Client: The target is an N-acetyltransferase domain-containing protein from Aquaspirillaceae: MPNSSLLIREARLDDAHDAAEVVKLVDSYASDIIGGGKSLTPDVRERLIPALIAHPSKLIFLAFQGEEAVGLALCFIGFSSFQARPLINIHDLAVLPSHRGQGIGHRLIDAVAVRGREMGCCKMTLEVRPDNEPGLALYKKAGFNRSMLGNYPYWMMDKSL

The starting minibinder is: MKVRFTRKVLAKLPDIILLERDGKYFLAFFDGEEYRTVEAEEVDDDVDIDEDDLREAIAEALR

A model of the two together, with the target as the first chain:
Amino acid sequence: MPNSSLLIREARLDDAHDAAEVVKLVDSYASDIIGGGKSLTPDVRERLIPALIAHPSKLIFLAFQGEEAVGLALCFIGFSSFQARPLINIHDLAVLPSHRGQGIGHRLIDAVAVRGREMGCCKMTLEVRPDNEPGLALYKKAGFNRSMLGNYPYWMMDKSL
Amino acid sequence: MKVRFTRKVLAKLPDIILLERDGKYFLAFFDGEEYRTVEAEEVDDDVDIDEDDLREAIAEALR
Repeated sequence: MPNSSLLIREARLDDAHDAAEVVKLVDSYASDIIGGGKSLTPDVRERLIPALIAHPSKLIFLAFQGEEAVGLALCFIGFSSFQARPLINIHDLAVLPSHRGQGIGHRLIDAVAVRGREMGCCKMTLEVRPDNEPGLALYKKAGFNRSMLGNYPYWMMDKSL
Repeated sequence: MKVRFTRKVLAKLPDIILLERDGKYFLAFFDGEEYRTVEAEEVDDDVDIDEDDLREAIAEALR
């Protein structure tokens, strides 16, 4: 349609169309080199939506152009013990390759921020690879700073279970 | 008070995002200090609303 304003809303995971759009966008991110370069396995594709439905504290936004979701912010609500307030971690921020460079990522971040302020969140967090230059530029423009304690950056660490 | 908008006019205003929640539309933007949000209603594109009309309606709703 010639009037292609973007609509951002929370994904309705019990709706088949929205559920399919969430899987599409997570898979698009996973397939990107920044996301690991591999599409989701069939097992993960089958389990993703039921698992998200059962997961507490999720917050999922889709950005629509018409009926098509062209962007996703997949978030989880965390907690800051030092502030005694919730926080929002943006786990996946994905925009379809065909729709990048149009400010959709920034608009998704803003939608998350609006909801975060309504919830009383003290901050938003995310993890970004240092070689993801477009992502870093977006997050700096959107007001993110490197996570620090004094002059010391944090390391994100994991252990397989 | 709902702010009336068209998709045609919103396409010209990249600083304003269109949100939907619980079957209602909202227009949201960052004013440099705060995120501002107003409830909104979509009207047909042939209704005579321009960018200035929309911004004025938003300002009135925030008053």

Consultant: Every structure and binding outcome here is a computational prediction, not a measurement.

Client: Is V9A+L18Y in the binder beneficial for engaging the target?

Consultant: Yes, it is predicted to be beneficial, and this becomes the template. Tyr18, in strand 2, keeps leucine's backbone hydrogen bond with target Ile8 and packing against Leu7, while its larger ring also reaches Ser5. Binder Arg7 and Glu42 gain hydrogen bonds to the target's N-terminal backbone. Position 9 makes no lasting contact, though either swap could contribute.

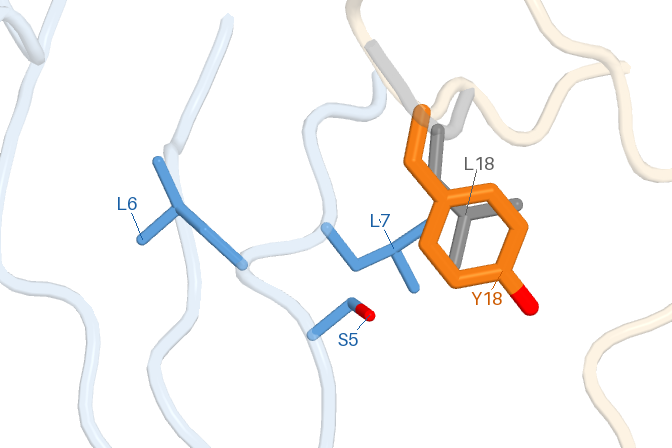
L18Y beside target Ser5, Leu6 and Leu7, with the old side chain gray, the new orange and the target blue. Only one of the repeated predictions is pictured each time, with dashes for its possible hydrogen bonds; the description keeps to bonds found in a majority of the models.

Client: Does F5L+I16K leave binding better or worse than the template's?

Consultant: Far worse, by prediction, with no reliable bound arrangement. Phe5 only grazed target Ser5, and Ile16 target Arg107. Lysine might repel that arginine, but such faint contacts explain little.

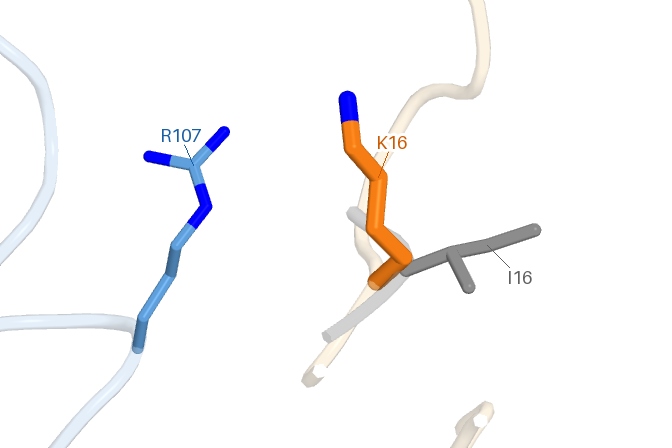
I16K near target Arg107, overlaid on the template's pose.

Client: Does R7L+P14D make the association less stable?

Consultant: Yes, much less stable in the model, which finds no convincing placement. Arg7, in helix 1, hydrogen-bonded to target Pro2's backbone, which leucine's side chain cannot do. Pro14's backbone bonded to target Arg107, and replacing that rigid proline may loosen its loop.

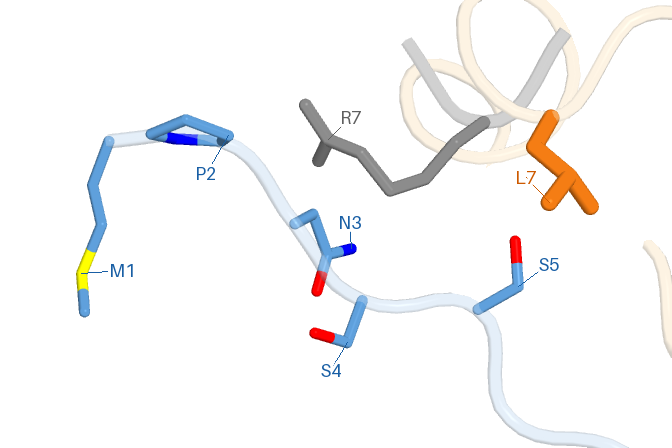
R7L beside target Met1 through Ser5.

Client: Does F5Y+Y18S+E33S lose or gain affinity?

Consultant: It loses much predicted affinity and has no dependable pose. Serine is probably too small to cover target Ser5 and Leu7 as Tyr18 did. Phe5 and Glu33 only brushed the target, but their swaps may matter too.

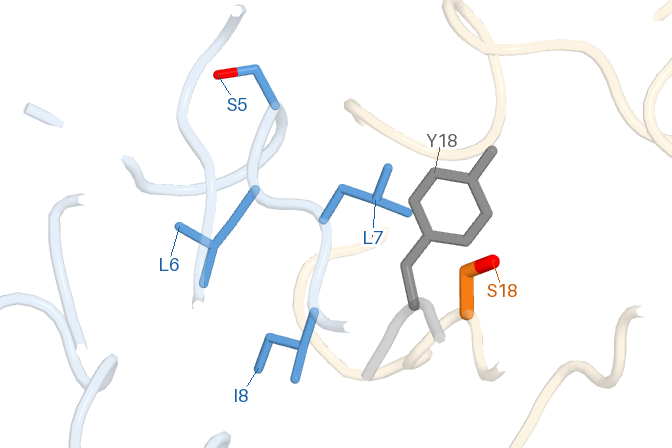
Y18S beside target Ser5 through Ile8.

Client: Can L19K+Y25K+A28L be regarded as beneficial?

Consultant: No, it is predicted to be very detrimental, leaving the docking uncertain. Leu19 lay against target Ile8 and Ala111, and Tyr25 against Leu7, so the lysines bring charge to nonpolar surfaces. Leucine might also crowd the spot where Ala28 skimmed target Val114.

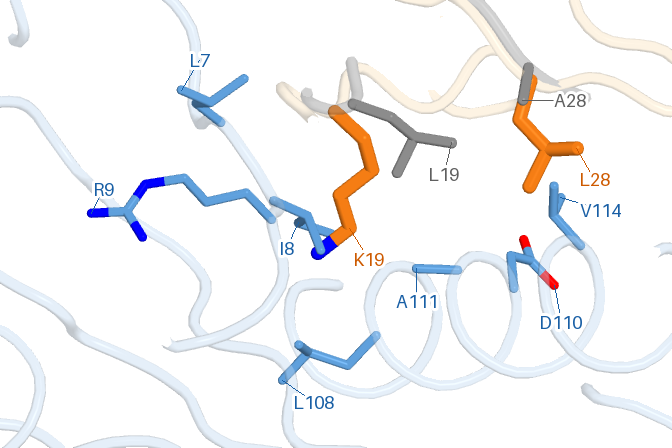
L19K+A28L overlaid on the template's pose, near target Ile8, Ala111 and Val114.

Client: Is binding better or worse with R7E+E42L?

Consultant: Worse, in the prediction. Glu7 rests on target Ser5 but lacks arginine's bond to Pro2. Leu42, in strand 4, gives up glutamate's hydrogen bonds to Ser5's backbone and side chain, and binder Tyr18 loses Ser5 too. This polar stretch seems to favor hydrogen-bonding partners.

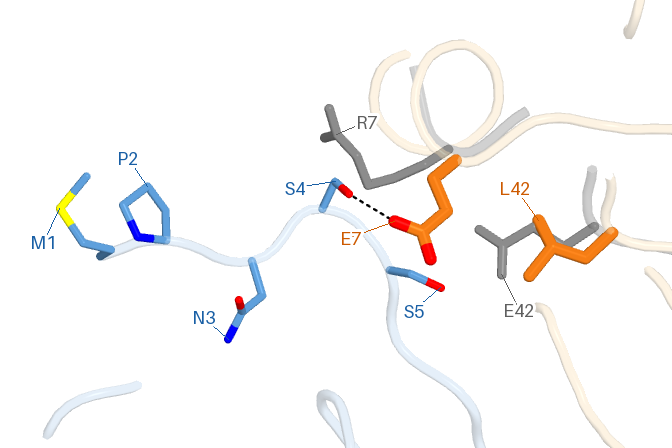
R7E+E42L beside target Met1 through Ser5.

Client: Does Y25R+Y35T+E42W destabilize the association?

Consultant: Yes, the computed association is far less stable, with no trustworthy pose. All three replaced residues made contacts: Tyr25 with target Leu7, Tyr35 with the helix from Asp110 to Arg117, and Glu42 with Ser5. The blame cannot be divided.

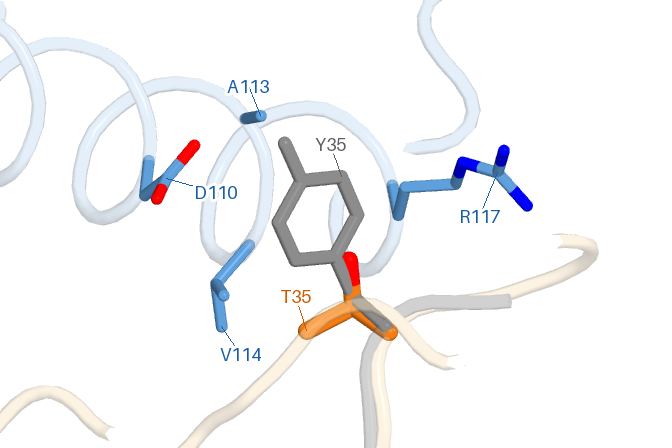
Y35T overlaid on the template's pose, facing target Asp110, Ala113, Val114 and Arg117.

Client: Is affinity lost or gained with R7T+L19M+Y35N?

Consultant: A large gain is predicted, making this the template. Thr7 hydrogen-bonds to target Ser5's backbone and side chain. Flexible Met19 keeps target Ala111 and trades Ile8 for Phe61. Asn35, in strand 4, gives up tyrosine's bond to target Asp110 for bonds to Arg117 and Val114's backbone. Binder Phe30 now meets Arg117, perhaps because the smaller residue leaves room. The swaps share the credit.

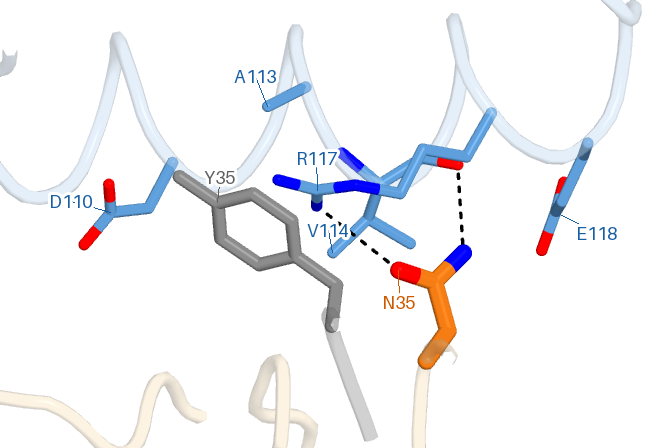
Y35N facing target Asp110, Ala113, Val114, Arg117 and Glu118.

Client: Is T7E+Y18L+N35Y beneficial?

Consultant: No, it is modelled as strongly detrimental. Tyr35 regains target Asp110 but forfeits both of asparagine's hydrogen bonds, and binder Phe30 leaves Arg117. At target Ser5, Glu7 keeps only the backbone bond, Leu18 falls short, and binder Glu42's bonds vanish. A new salt bridge from binder Glu34 to Arg117 apparently cannot compensate.

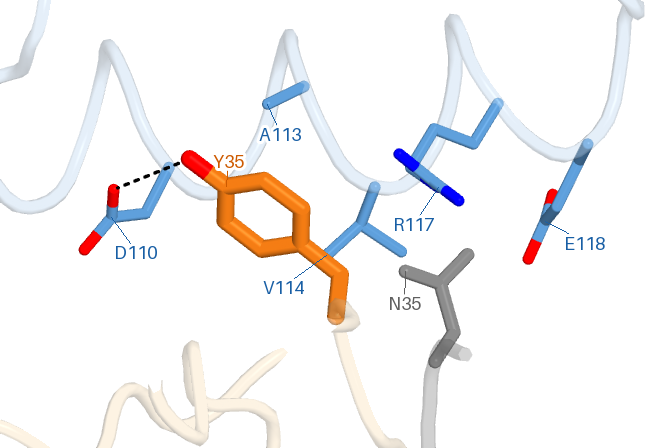
N35Y beside target Asp110, Ala113, Val114, Arg117 and Glu118.

Client: Does L13I+N35H bind better or worse?

Consultant: Worse, as predicted here. His35 still hydrogen-bonds to target Arg117 but loses Val114, suggesting that the ring fits less well than a compact amide. Ile13 drops leucine's faint contact with target Arg107. The binder also loses Phe30's packing and one Thr7 hydrogen bond.

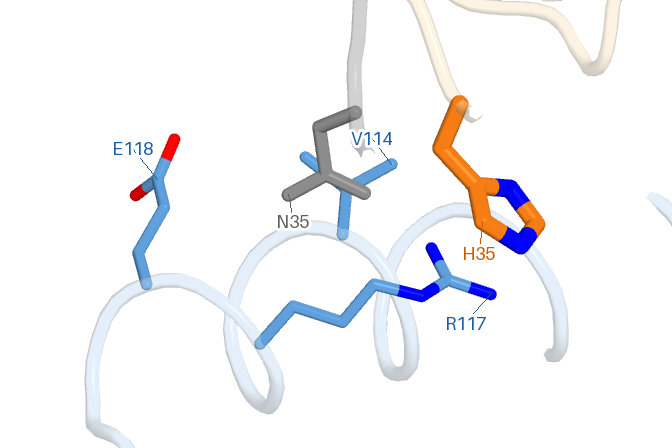
N35H beside target Val114, Arg117 and Glu118.

Client: Does M19L+F30Y+T37L make the complex less stable?

Consultant: Yes, far less stable by prediction, with no clear binding mode. Met19 touched target Phe61 and Ala111, Phe30 touched Arg117, and Thr37 had no lasting contact. Leucine at 19 docked in earlier templates, so the contacts leave a drop this large unexplained.

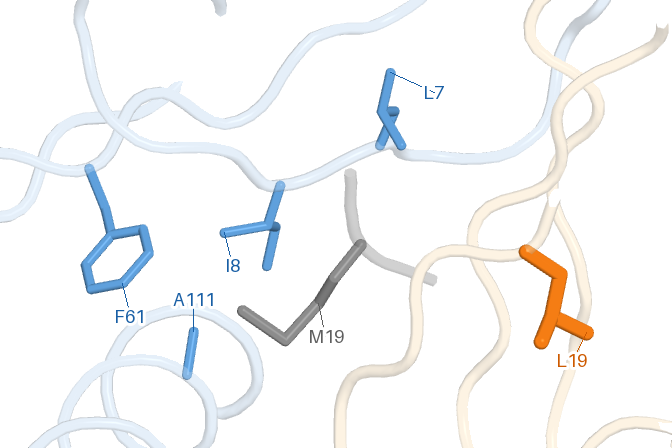
M19L overlaid on the template's pose, near target Leu7, Ile8, Phe61 and Ala111.

Client: Does T7W+R21N lose or gain affinity?

Consultant: It loses predicted affinity. Trp7 spreads over target Asn3 through Leu6 but lacks threonine's hydrogen bonds. Neutral Asn21, in strand 2, loses arginine's salt bridge to target Glu118. Broader packing seems a poor trade for those polar links.

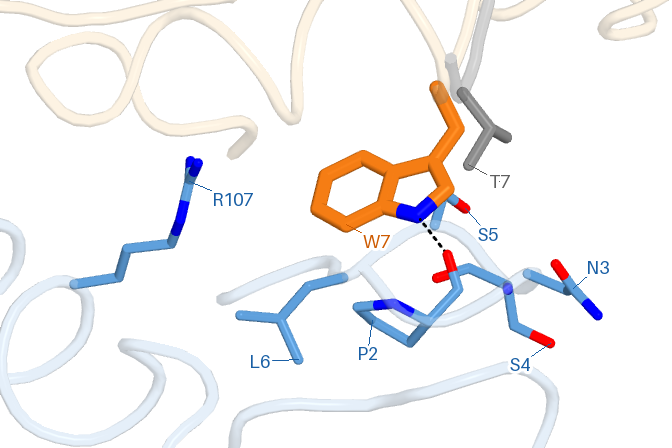
T7W beside target Pro2 through Leu6 and Arg107.

Client: Does T7Q+R21Y+F30Y benefit engagement?

Consultant: No, the predictions make it very detrimental. Gln7 touches target Ser5 without hydrogen-bonding, perhaps being too long. Tyr21 only grazes target Glu118, so the salt bridge goes again. Tyr30 lies against target Arg117 as phenylalanine did.

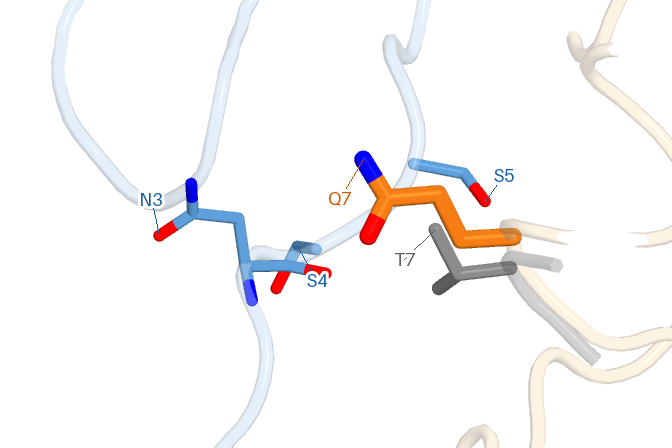
T7Q beside target Asn3, Ser4 and Ser5.

Client: Is N35Y+E42Q better or worse than the template?

Consultant: Far worse in predicted binding. Tyr35 again exchanges two hydrogen bonds for one to target Asp110, and binder Phe30 again loses Arg117. Gln42 scarcely reaches target Ser5, suggesting that a neutral amide is a weaker partner there than glutamate's carboxylate.

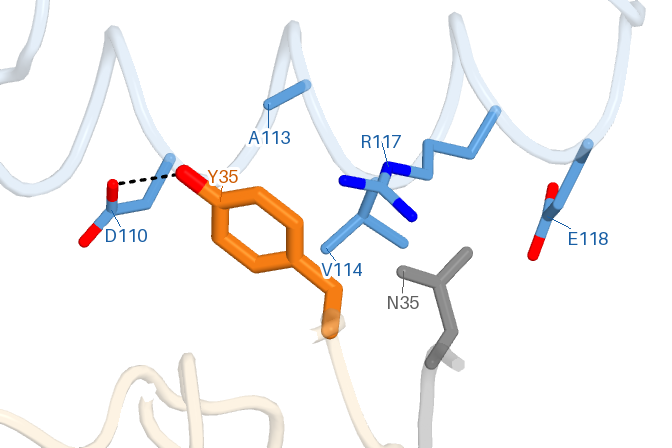
N35Y against target Asp110, Ala113, Val114, Arg117 and Glu118.

Client: Does I17L+F30Y+I49L make the association less stable?

Consultant: No, it is predicted to become more stable, and this is now the template. Leu17, in strand 2, covers target Arg107, Asp110 and Ala111 as isoleucine did. Tyr30, in strand 3, stays on target Arg117, and loop position 49 has no lasting contact. These unchanged contacts do not explain the gain.

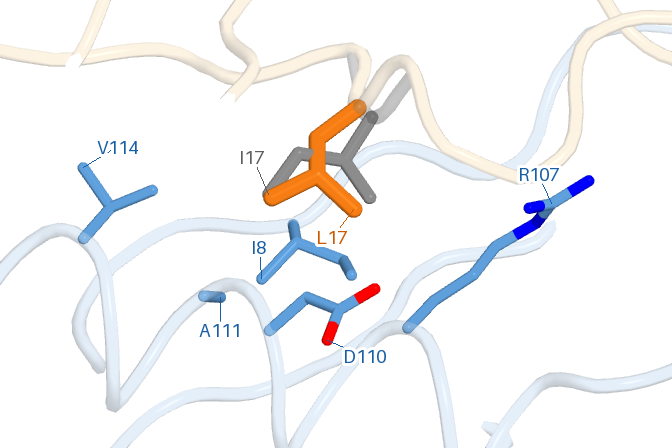
I17L beside target Ile8, Arg107, Asp110, Ala111 and Val114.

Client: Does T7E+L17I+M19L lose or gain affinity?

Consultant: It loses affinity in the model. Glu7 lacks threonine's bond to target Ser5's backbone. Met19 spans target Ile8, Phe61 and Ala111 in this template, whereas shorter, branched leucine reaches only Ile8. Ile17 keeps the same partners, and a new salt bridge from binder Glu20 to target Arg9 does not rescue the mutant.

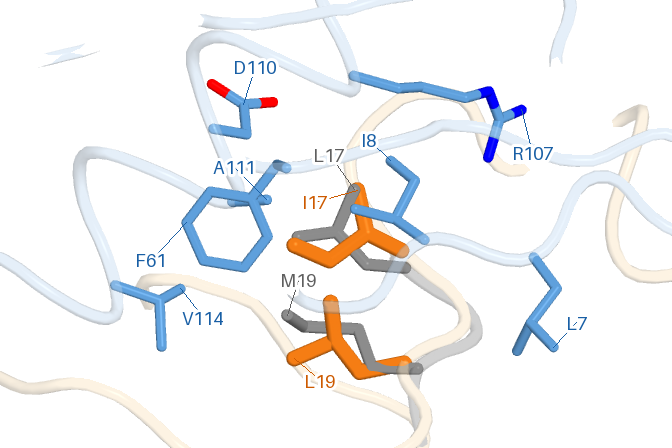
L17I+M19L near target Ile8, Phe61, Arg107, Asp110 and Ala111.

Client: Can T7I+L13A+M19R be regarded as beneficial?

Consultant: No, it is predicted to be highly detrimental, and no credible pose emerges. Ile7 lacks the hydroxyl for bonding to target Ser5, and Arg19 would bring charge into the nonpolar patch methionine filled. Leu13 only brushed target Arg107.

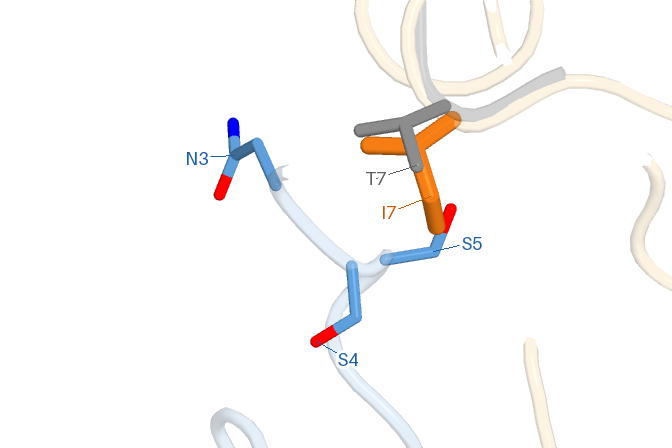
T7I overlaid on the template's pose, beside target Asn3, Ser4 and Ser5.

Client: Which design is best overall?

Consultant: The template carrying R7T+V9A+I17L+L18Y+L19M+F30Y+Y35N+I49L. It is predicted to bind far better than the start, with a confidently modelled interface: MKVRFTTKALAKLPDILYMERDGKYFLAFYDGEENRTVEAEEVDDDVDLDEDDLREAIAEALR

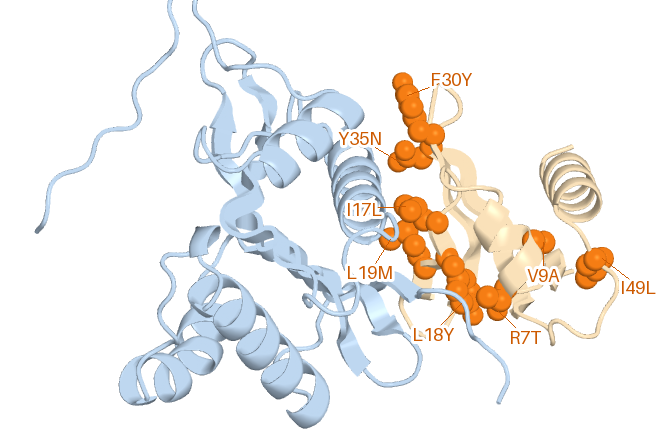
The final complex, target pale blue and binder pale orange, with side chains that differ from the start as orange spheres.

Client: What does this target want from a binder?

Consultant: The predictions favor a strand paired with the target's, through backbone bonds from binder positions 18 and 20 to Ile8. Around it, they favor Tyr18 and Tyr25 on target Leu7, a long nonpolar Met19 on Ile8, Phe61 and Ala111, and Leu17 against the helix at Arg107 to Ala111.

The edges favor polar partners: a short hydroxyl at binder position 7 and a carboxylate at 42 for target Ser5, and a compact amide at 35 for Arg117 and Val114's backbone, with an aromatic ring at 30 alongside. Binder Glu20 and Arg21 supply salt bridges to target Arg12 and Glu118.

The predictions disfavor positive charge at binder positions 19 and 25, serine at 18, rings in place of Asn35, larger replacements for Thr7, and removing the charge at 21 or 42. Every mutant combines swaps, so each single-position preference remains an inference.